Mutating a minibinder against acireductone dioxygenase

The target is acireductone dioxygenase from Roseivivax.

Target sequence: MTQPIHIPHETPEVKVLRETTRGGLKYRLLVDADYGPSSEITQGLFYLYGGHVEDLHRHDIPETLHVVEGSGKITLEDREIEVTPGDTVFVPAGCRHGFDADDDMTLLFTFPVPRFAEIDFDYGDAG

Starting minibinder: DEMMRRIAEFQRFVDEELAKGRAIRDLARAAGGAEGRRYREELRRFLTPLLDRTREFFRAARRYYDRRGDDEGYERARQEQVALARRIRAVGAQ

Predicted starting complex, target first:
């Protein structure tokens, strides 16, 4: 039984996706089955600090990424695109992608699956 | 230190390249229409390698400070990349 949910900004906890000695890639879940009974959509925010490089990876589900703040370069397979606030990128299932953040970046991500935690980010083929 | 000198030299190099970029931008503004769009594409092709060189340079600079345990130097290098990339992209955003 799905109920509407209002999530005030900054209420969801910021979590660490990757840890490094200089910090990590962080995220905040906005819509996810762990917050409530969302069975179809995961949506959240990735936070990349300026200078962060997110290595090429892929996942078996598609993704949209919308640039909320900051700028950088996205690599999509062998294509490189400069992105700025307001840009949206659709990443097909299995498409390898990565980021070079020029600035502190906030990316709104959406996956058509219930839970972020169940997404398999495959970095192995990219090296 | 040696890395601070290299950063200053790179910043000056970028300044010189941005002067060339602004000249292309000015041509795009003056031309308008299809010719203006052609100059805009030329500007993008000029600035994109500069952004890439900036990314590569400051990645090396941050690695230099990281290997030495110099947290303040690392953060300065990170912040300098941010500032410089913003300047490059500002030329391209016009």
């Amino acid at each position: 039984m799905t109920q509407p949910i209002h999530i005030p900004h900054e209420t969801p906890e910021v979590k660490v996706l990757r840890e490094t000695t200089r910090g990590g890639l962080k995220y905040r879940l906005l819509v996810d089955a762990d917050y409530g009974p969302s069975s179809e959509i995961t949506q959240g925010l990735f936070y990349l600090y300026g200078g962060h490089v997110e290595d090429l990876h892929r996942h078996d589900i598609p993704e949209t990424l919308h640039v909320v703040e900051g700028s950088g370069k996205i690599t999509l397979e062998d294509r490189e695109i400069e992105v700025t606030p307001g840009d949206t990128v659709f990443v097909p299932a299995g498409c390898r992608h990565g980021f070079d953040a020029d600035d502190d970046m906030t990316l709104l991500f959406t996956f058509p699956v219930p839970r972020f935690a169940e997404i398999d980010f495959d970095y192995g083929d990219a090296g | 230190d040696e890395m601070m000198r290299r950063i200053a030299e790179f910043q000056r190099f970028v300044d010189e390249e941005l002067a060339k970029g602004r000249a292309i931008r000015d041509l795009a503004r003056a031309a308008g229409g299809a010719e203006g769009r052609r100059y805009r594409e030329e500007l993008r092709r000029f600035l994109t390698p500069l952004l890439d060189r900036t990314r590569e340079f400051f990645r090396a600079a941050r690695r230099y400070y990281d290997r030495r345990g110099d947290d303040e130097g690392y953060e300065r290098a990170r912040q300098e990349q941010v500032a410089l990339a913003r300047r490059i992209r500002a030329v391209g955003a016009q």

All structures and outcomes here come from computer prediction, not from experiment.

Trial 1 puts phenylalanine in place of the binder's Arg62 and arginine in place of its Val82, and scores far below the starting design, our initial template. Arg62, on helix 2, hydrogen-bonds to the backbone of target Gly51, which a phenylalanine side chain cannot do. Val82, on helix 3, rests against target Gly50 and Asp103. The variant has no reliable modelled placement, so the cause is unclear.

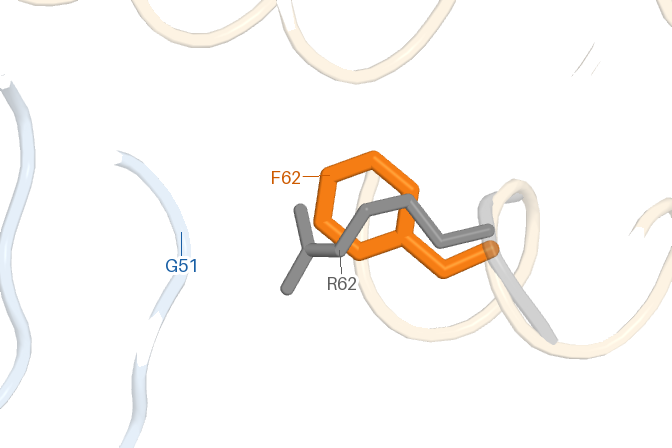
Phenylalanine in place of Arg62 near target Gly51, overlaid on the template's pose, with the old side chain gray, the new one orange and target residues blue. Here and below, any dashes link polar atoms that lie close in one sampled model; the text goes by what most predictions agree on, which may be fewer bonds.

Trial 2, with asparagine in place of binder Asp52 and glutamine in place of Arg89, is predicted to be strongly deleterious. Asp52 forms a salt bridge with target Lys73, and Arg89 lies against target Ser71. Removing these charges may be costly, but the variant's position is too uncertain to tell.

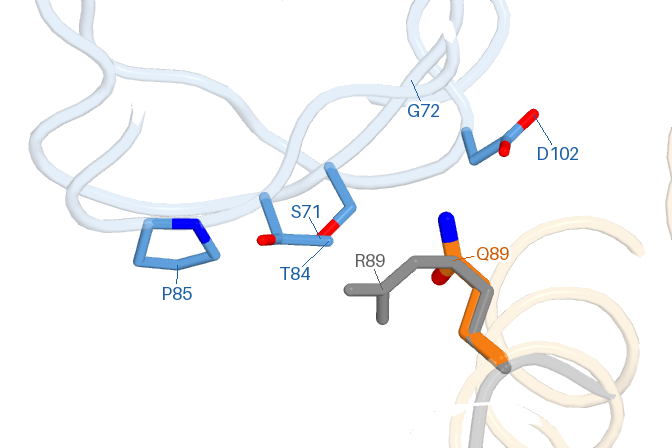
Glutamine in place of Arg89, overlaid on the template's pose near target Ser71 and Asp102.

In trial 3, phenylalanine in place of binder Thr48 and glutamine in place of Tyr74 score far below the template. Thr48 only grazes target Glu82, while Tyr74 rests against target Arg22. Added bulk or the lost ring could be responsible; no dependable complex emerges.

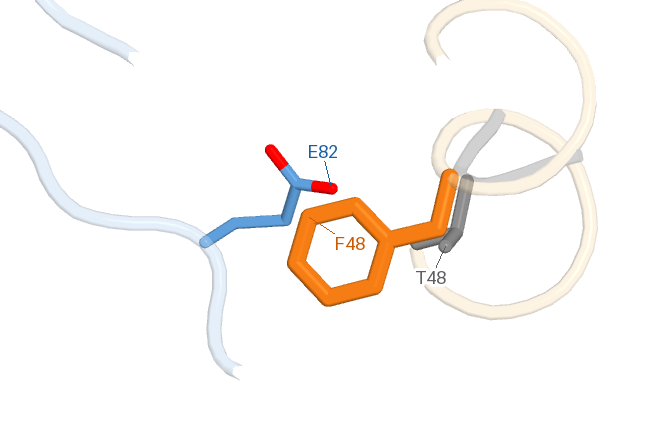
Phenylalanine in place of Thr48, overlaid on the template's pose near target Glu82.

Trial 4 puts methionine in place of binder Ala85 and tyrosine in place of Arg89, and is predicted to be neutral. Methionine touches target Asp102, as alanine does. Tyrosine keeps the Ser71 contact, reaches target Thr84 and hydrogen-bonds to Asp102. The extra contacts bring no net gain, and the template stays.

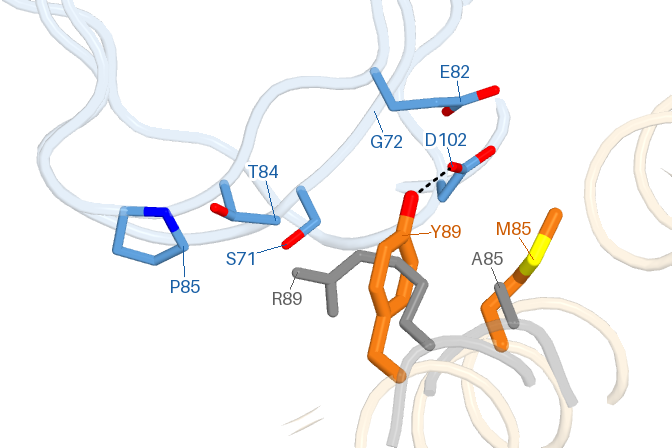
Tyrosine in place of Arg89 and methionine in place of Ala85, near target Ser71, Thr84 and Asp102.

Trial 5, isoleucine in place of binder Val82, is predicted to improve binding and becomes the template. The slightly longer branched side chain may fit the target loop around Asp103 better. The contacts alone do not explain the gain, since isoleucine keeps Asp103 but loses Gly50 in this model.

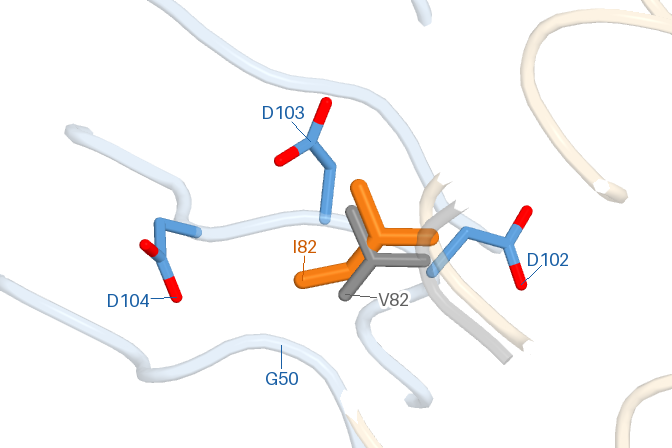
Isoleucine in place of Val82, near target Gly50 and Asp103.

Trial 6 has phenylalanine in place of binder Arg62 and valine in place of Ile82, and scores below the template. The ring still touches target Gly51 but loses the backbone hydrogen bond, while valine still touches Asp103. Since valine undoes the previous gain, phenylalanine cannot be singled out.

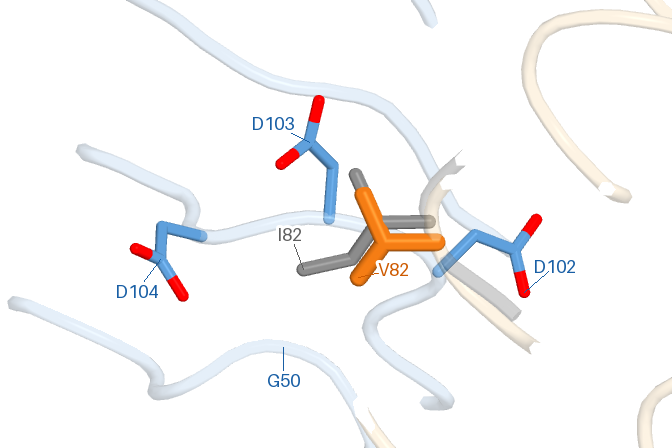
Valine in place of Ile82, near target Gly50 and Asp103.

Trial 7, aspartate in place of binder Gln11 and glutamine in place of Glu17, scores level with the template and is not kept. Both positions are on helix 1, without lasting target contact before or after.

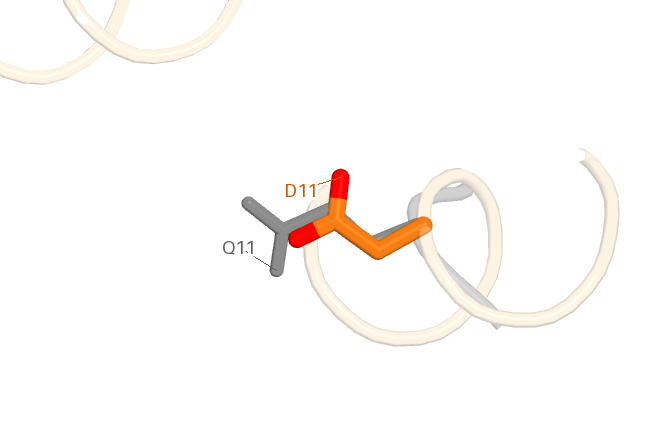
Aspartate in place of Gln11, with no target residue near enough to draw.

In trial 8, lysine in place of binder Gln81 and tyrosine in place of Arg89 are predicted to impair binding severely. Gln81 only skims target Gly51, Ala101 and Asp102. In this template, Arg89 forms salt bridges with target Glu82 and Asp102 and hydrogen-bonds to the Gly72 backbone. The variant cannot be placed reliably. Tyrosine was tolerated in trial 4, which casts suspicion on lysine, though the background differs.

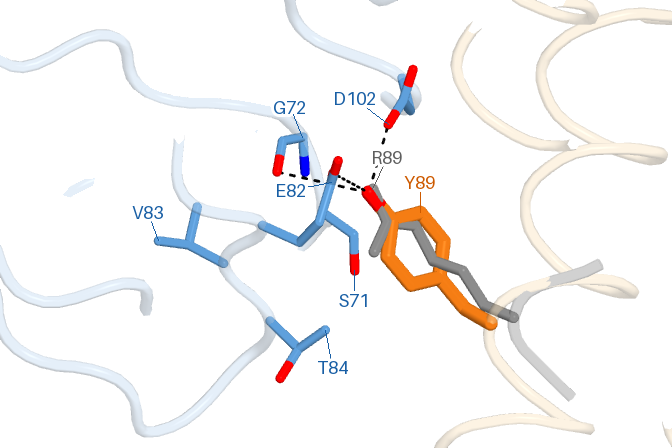
Tyrosine in place of Arg89, near target Gly72, Glu82 and Asp102.

Trial 9 puts arginine in place of binder Leu51 and phenylalanine in place of Gln81, and is predicted to be beneficial. Arginine keeps leucine's contact with target Glu82 and offers a complementary charge. Phenylalanine settles against target Gly51 and Asp102, plausibly because glycine leaves room for a flat ring. Binder Phe58 also reaches Gly51, while Arg62 leaves it for target Arg22 and Arg89 loses its Gly72 hydrogen bond. Both mutations enter the template, their contributions unseparated.

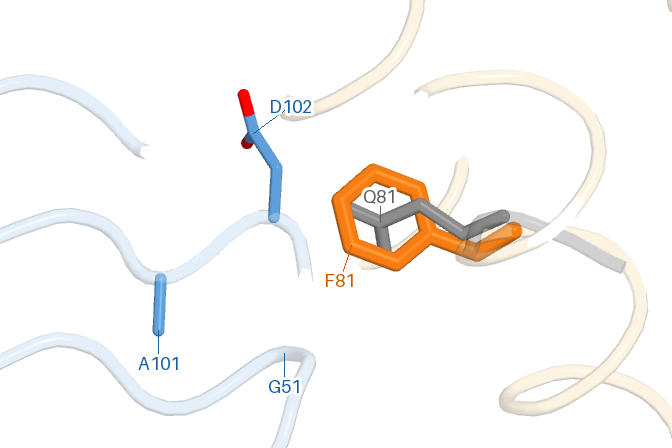
Phenylalanine in place of Gln81, near target Gly51, Ala101 and Asp102.

Trial 10, with methionine in place of binder Arg51 and glutamine in place of Arg55, scores far below the template and yields no trustworthy complex. Arg51 touches target Glu82, and Arg55 forms salt bridges with both Glu82 and Asp102. Stripping positive charge from opposite this acidic patch is a likely cause.

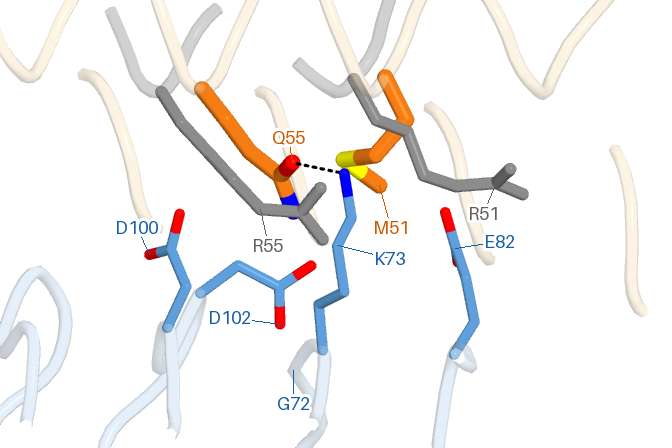
Glutamine in place of Arg55 and methionine in place of Arg51, near target Lys73, Glu82 and Asp102.

For trial 11, histidine in place of binder Arg78 and methionine in place of Ile82 are predicted to be highly deleterious. Arg78 hydrogen-bonds to the backbone of target Gly50 and pairs with Asp104, while Ile82 now touches Gly50 and Asp103. Histidine, shorter and mostly uncharged, probably cannot do both of arginine's jobs, but the variant's placement is unresolved.

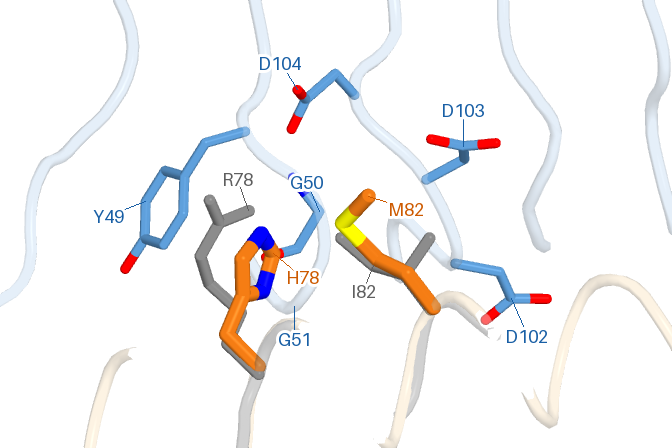
Histidine in place of Arg78 and methionine in place of Ile82, overlaid on the template's pose near target Gly50, Asp103 and Asp104.

Trial 12, valine in place of binder Arg59 and phenylalanine in place of Tyr74, is predicted to be neutral, leaving the template unchanged. Valine gives up a salt bridge to target Asp100 and only brushes Val53. Phenylalanine keeps the contact with target Arg22. Neither that salt bridge nor the tyrosine hydroxyl appears essential.

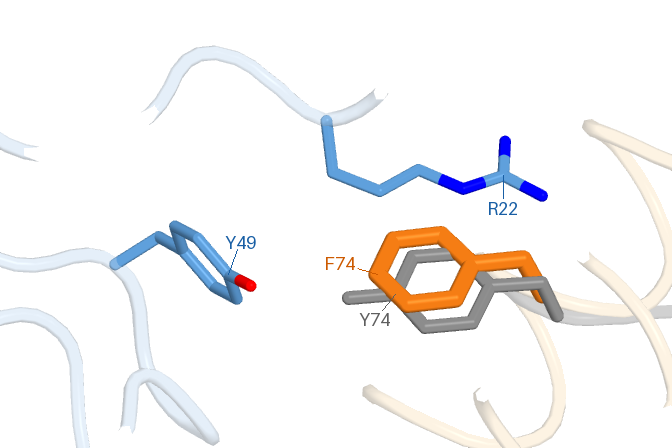
Phenylalanine in place of Tyr74, near target Arg22 and Tyr49.

Trial 13 puts tyrosine in place of binder Phe58 and lysine in place of Arg89, and scores below the template. Lysine retains the hydrogen bond Arg89 now makes to target Ser71. Tyrosine loses the contact with target Gly51, where binder Arg62 regains its hydrogen bond. The lost ring contact may matter, though neither mutation is tested alone.

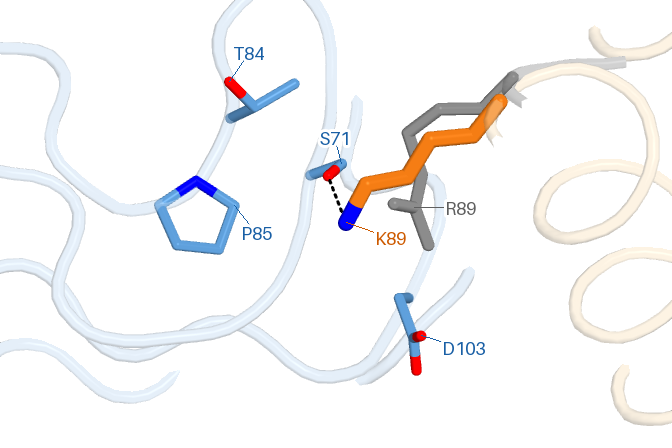
Lysine in place of Arg89, near target Ser71 and Thr84.

In trial 14, leucine in place of binder Asp52 and glutamate in place of Asp71 are predicted to impair binding greatly. Glutamate preserves the salt bridge to target Arg22. Leucine loses the one to target Lys73, and binder Arg51 slips off target Glu82. Together with trial 2, this suggests Asp52 is valuable despite the like charges of target Glu80 and Glu82 nearby.

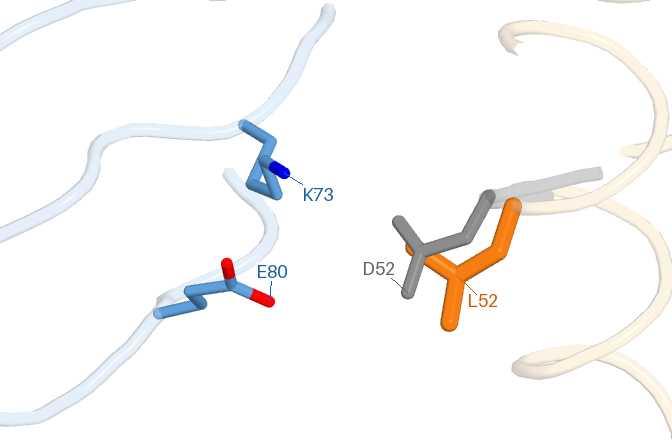
Leucine in place of Asp52, near target Lys73 and Glu80.

Trial 15, with arginine in place of binder Glu16 and methionine in place of Ala85, scores above the template and replaces it. Position 16 makes no lasting target contact either way, though the charge reversal could suit this acidic surface. Methionine keeps the contact with target Asp102, and binder Arg62 returns to Gly51 as Phe58 leaves it. Methionine also featured in neutral trial 4, so the source of the gain is uncertain.

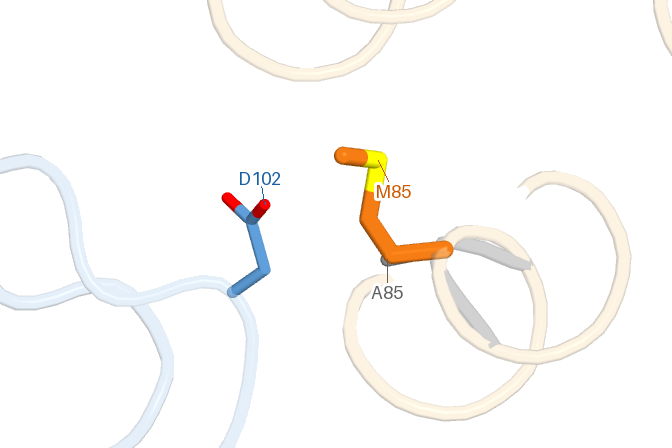
Methionine in place of Ala85, beside target Asp102.

Trial 16, leucine in place of binder Arg78, scores far below the template. The hydrogen bond to target Gly50 and the salt bridge to Asp104 both vanish, and binder Arg62 and Ile82 lose their packing against target Gly51 and Gly50, respectively. This single mutation suggests that Arg78 anchors the surrounding interface.

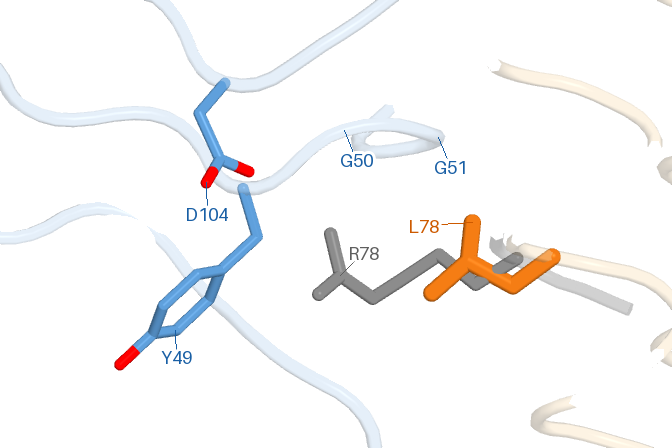
Leucine in place of Arg78, near target Gly50 and Asp104.

Trial 17, arginine in place of binder Ile82, is predicted to be deleterious. Arginine gains salt bridges to target Asp103 and Asp104 but loses the Gly50 contact. A snug nonpolar fit may be worth more here than charge pairs exposed to water.

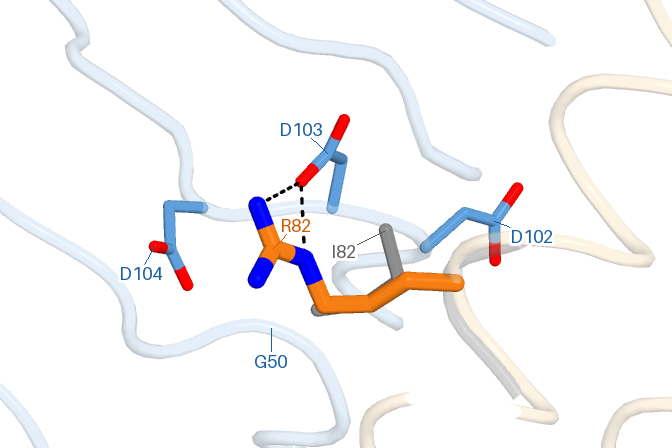
Arginine in place of Ile82, near target Gly50, Asp103 and Asp104.

The best design is the template from trial 15, carrying Arg16, Arg51, Phe81, Ile82 and Met85. It scores far above the start and has a confidently predicted interface, in which binder Arg51 also forms a salt bridge with target Glu82.

Final sequence: DEMMRRIAEFQRFVDRELAKGRAIRDLARAAGGAEGRRYREELRRFLTPLRDRTREFFRAARRYYDRRGDDEGYERARQEFIALMRRIRAVGAQ

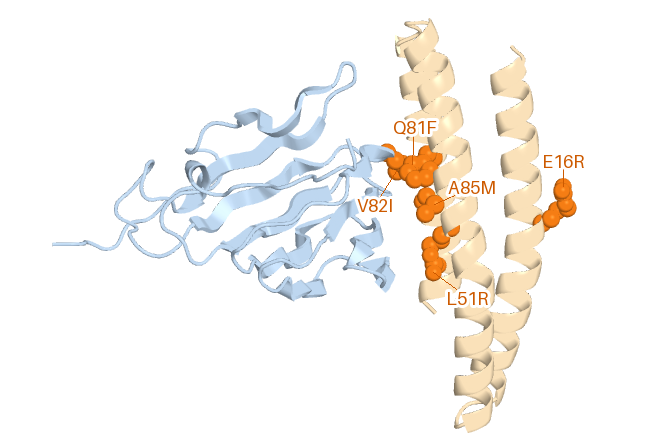
The final complex, with the target pale blue, the binder pale orange and side chains that differ from the start as orange spheres.

Overall, the predictions favor a binder whose helices 2 and 3 combine well-placed charges with nonpolar packing. Single mutations support arginine at binder position 78, spanning target Gly50 and Asp104, and isoleucine over valine or arginine at 82. Paired mutations point, less firmly, to Arg51 and Arg55 facing the target's acidic patch at Glu82 and Asp102, Asp52 facing target Lys73, Phe81 over target Gly51, and perhaps Met85 against Asp102. Opposite target Arg22, the favored designs keep a ring at binder position 74 and acids at 66 and 71, while Arg62 bonds to the target's Gly51 backbone in the final model. Binder positions 11, 17 and 59 look more tolerant. The predictions argue against removing the charge at 52, 55 or 78, and against adding a salt bridge at the cost of the fit at 82.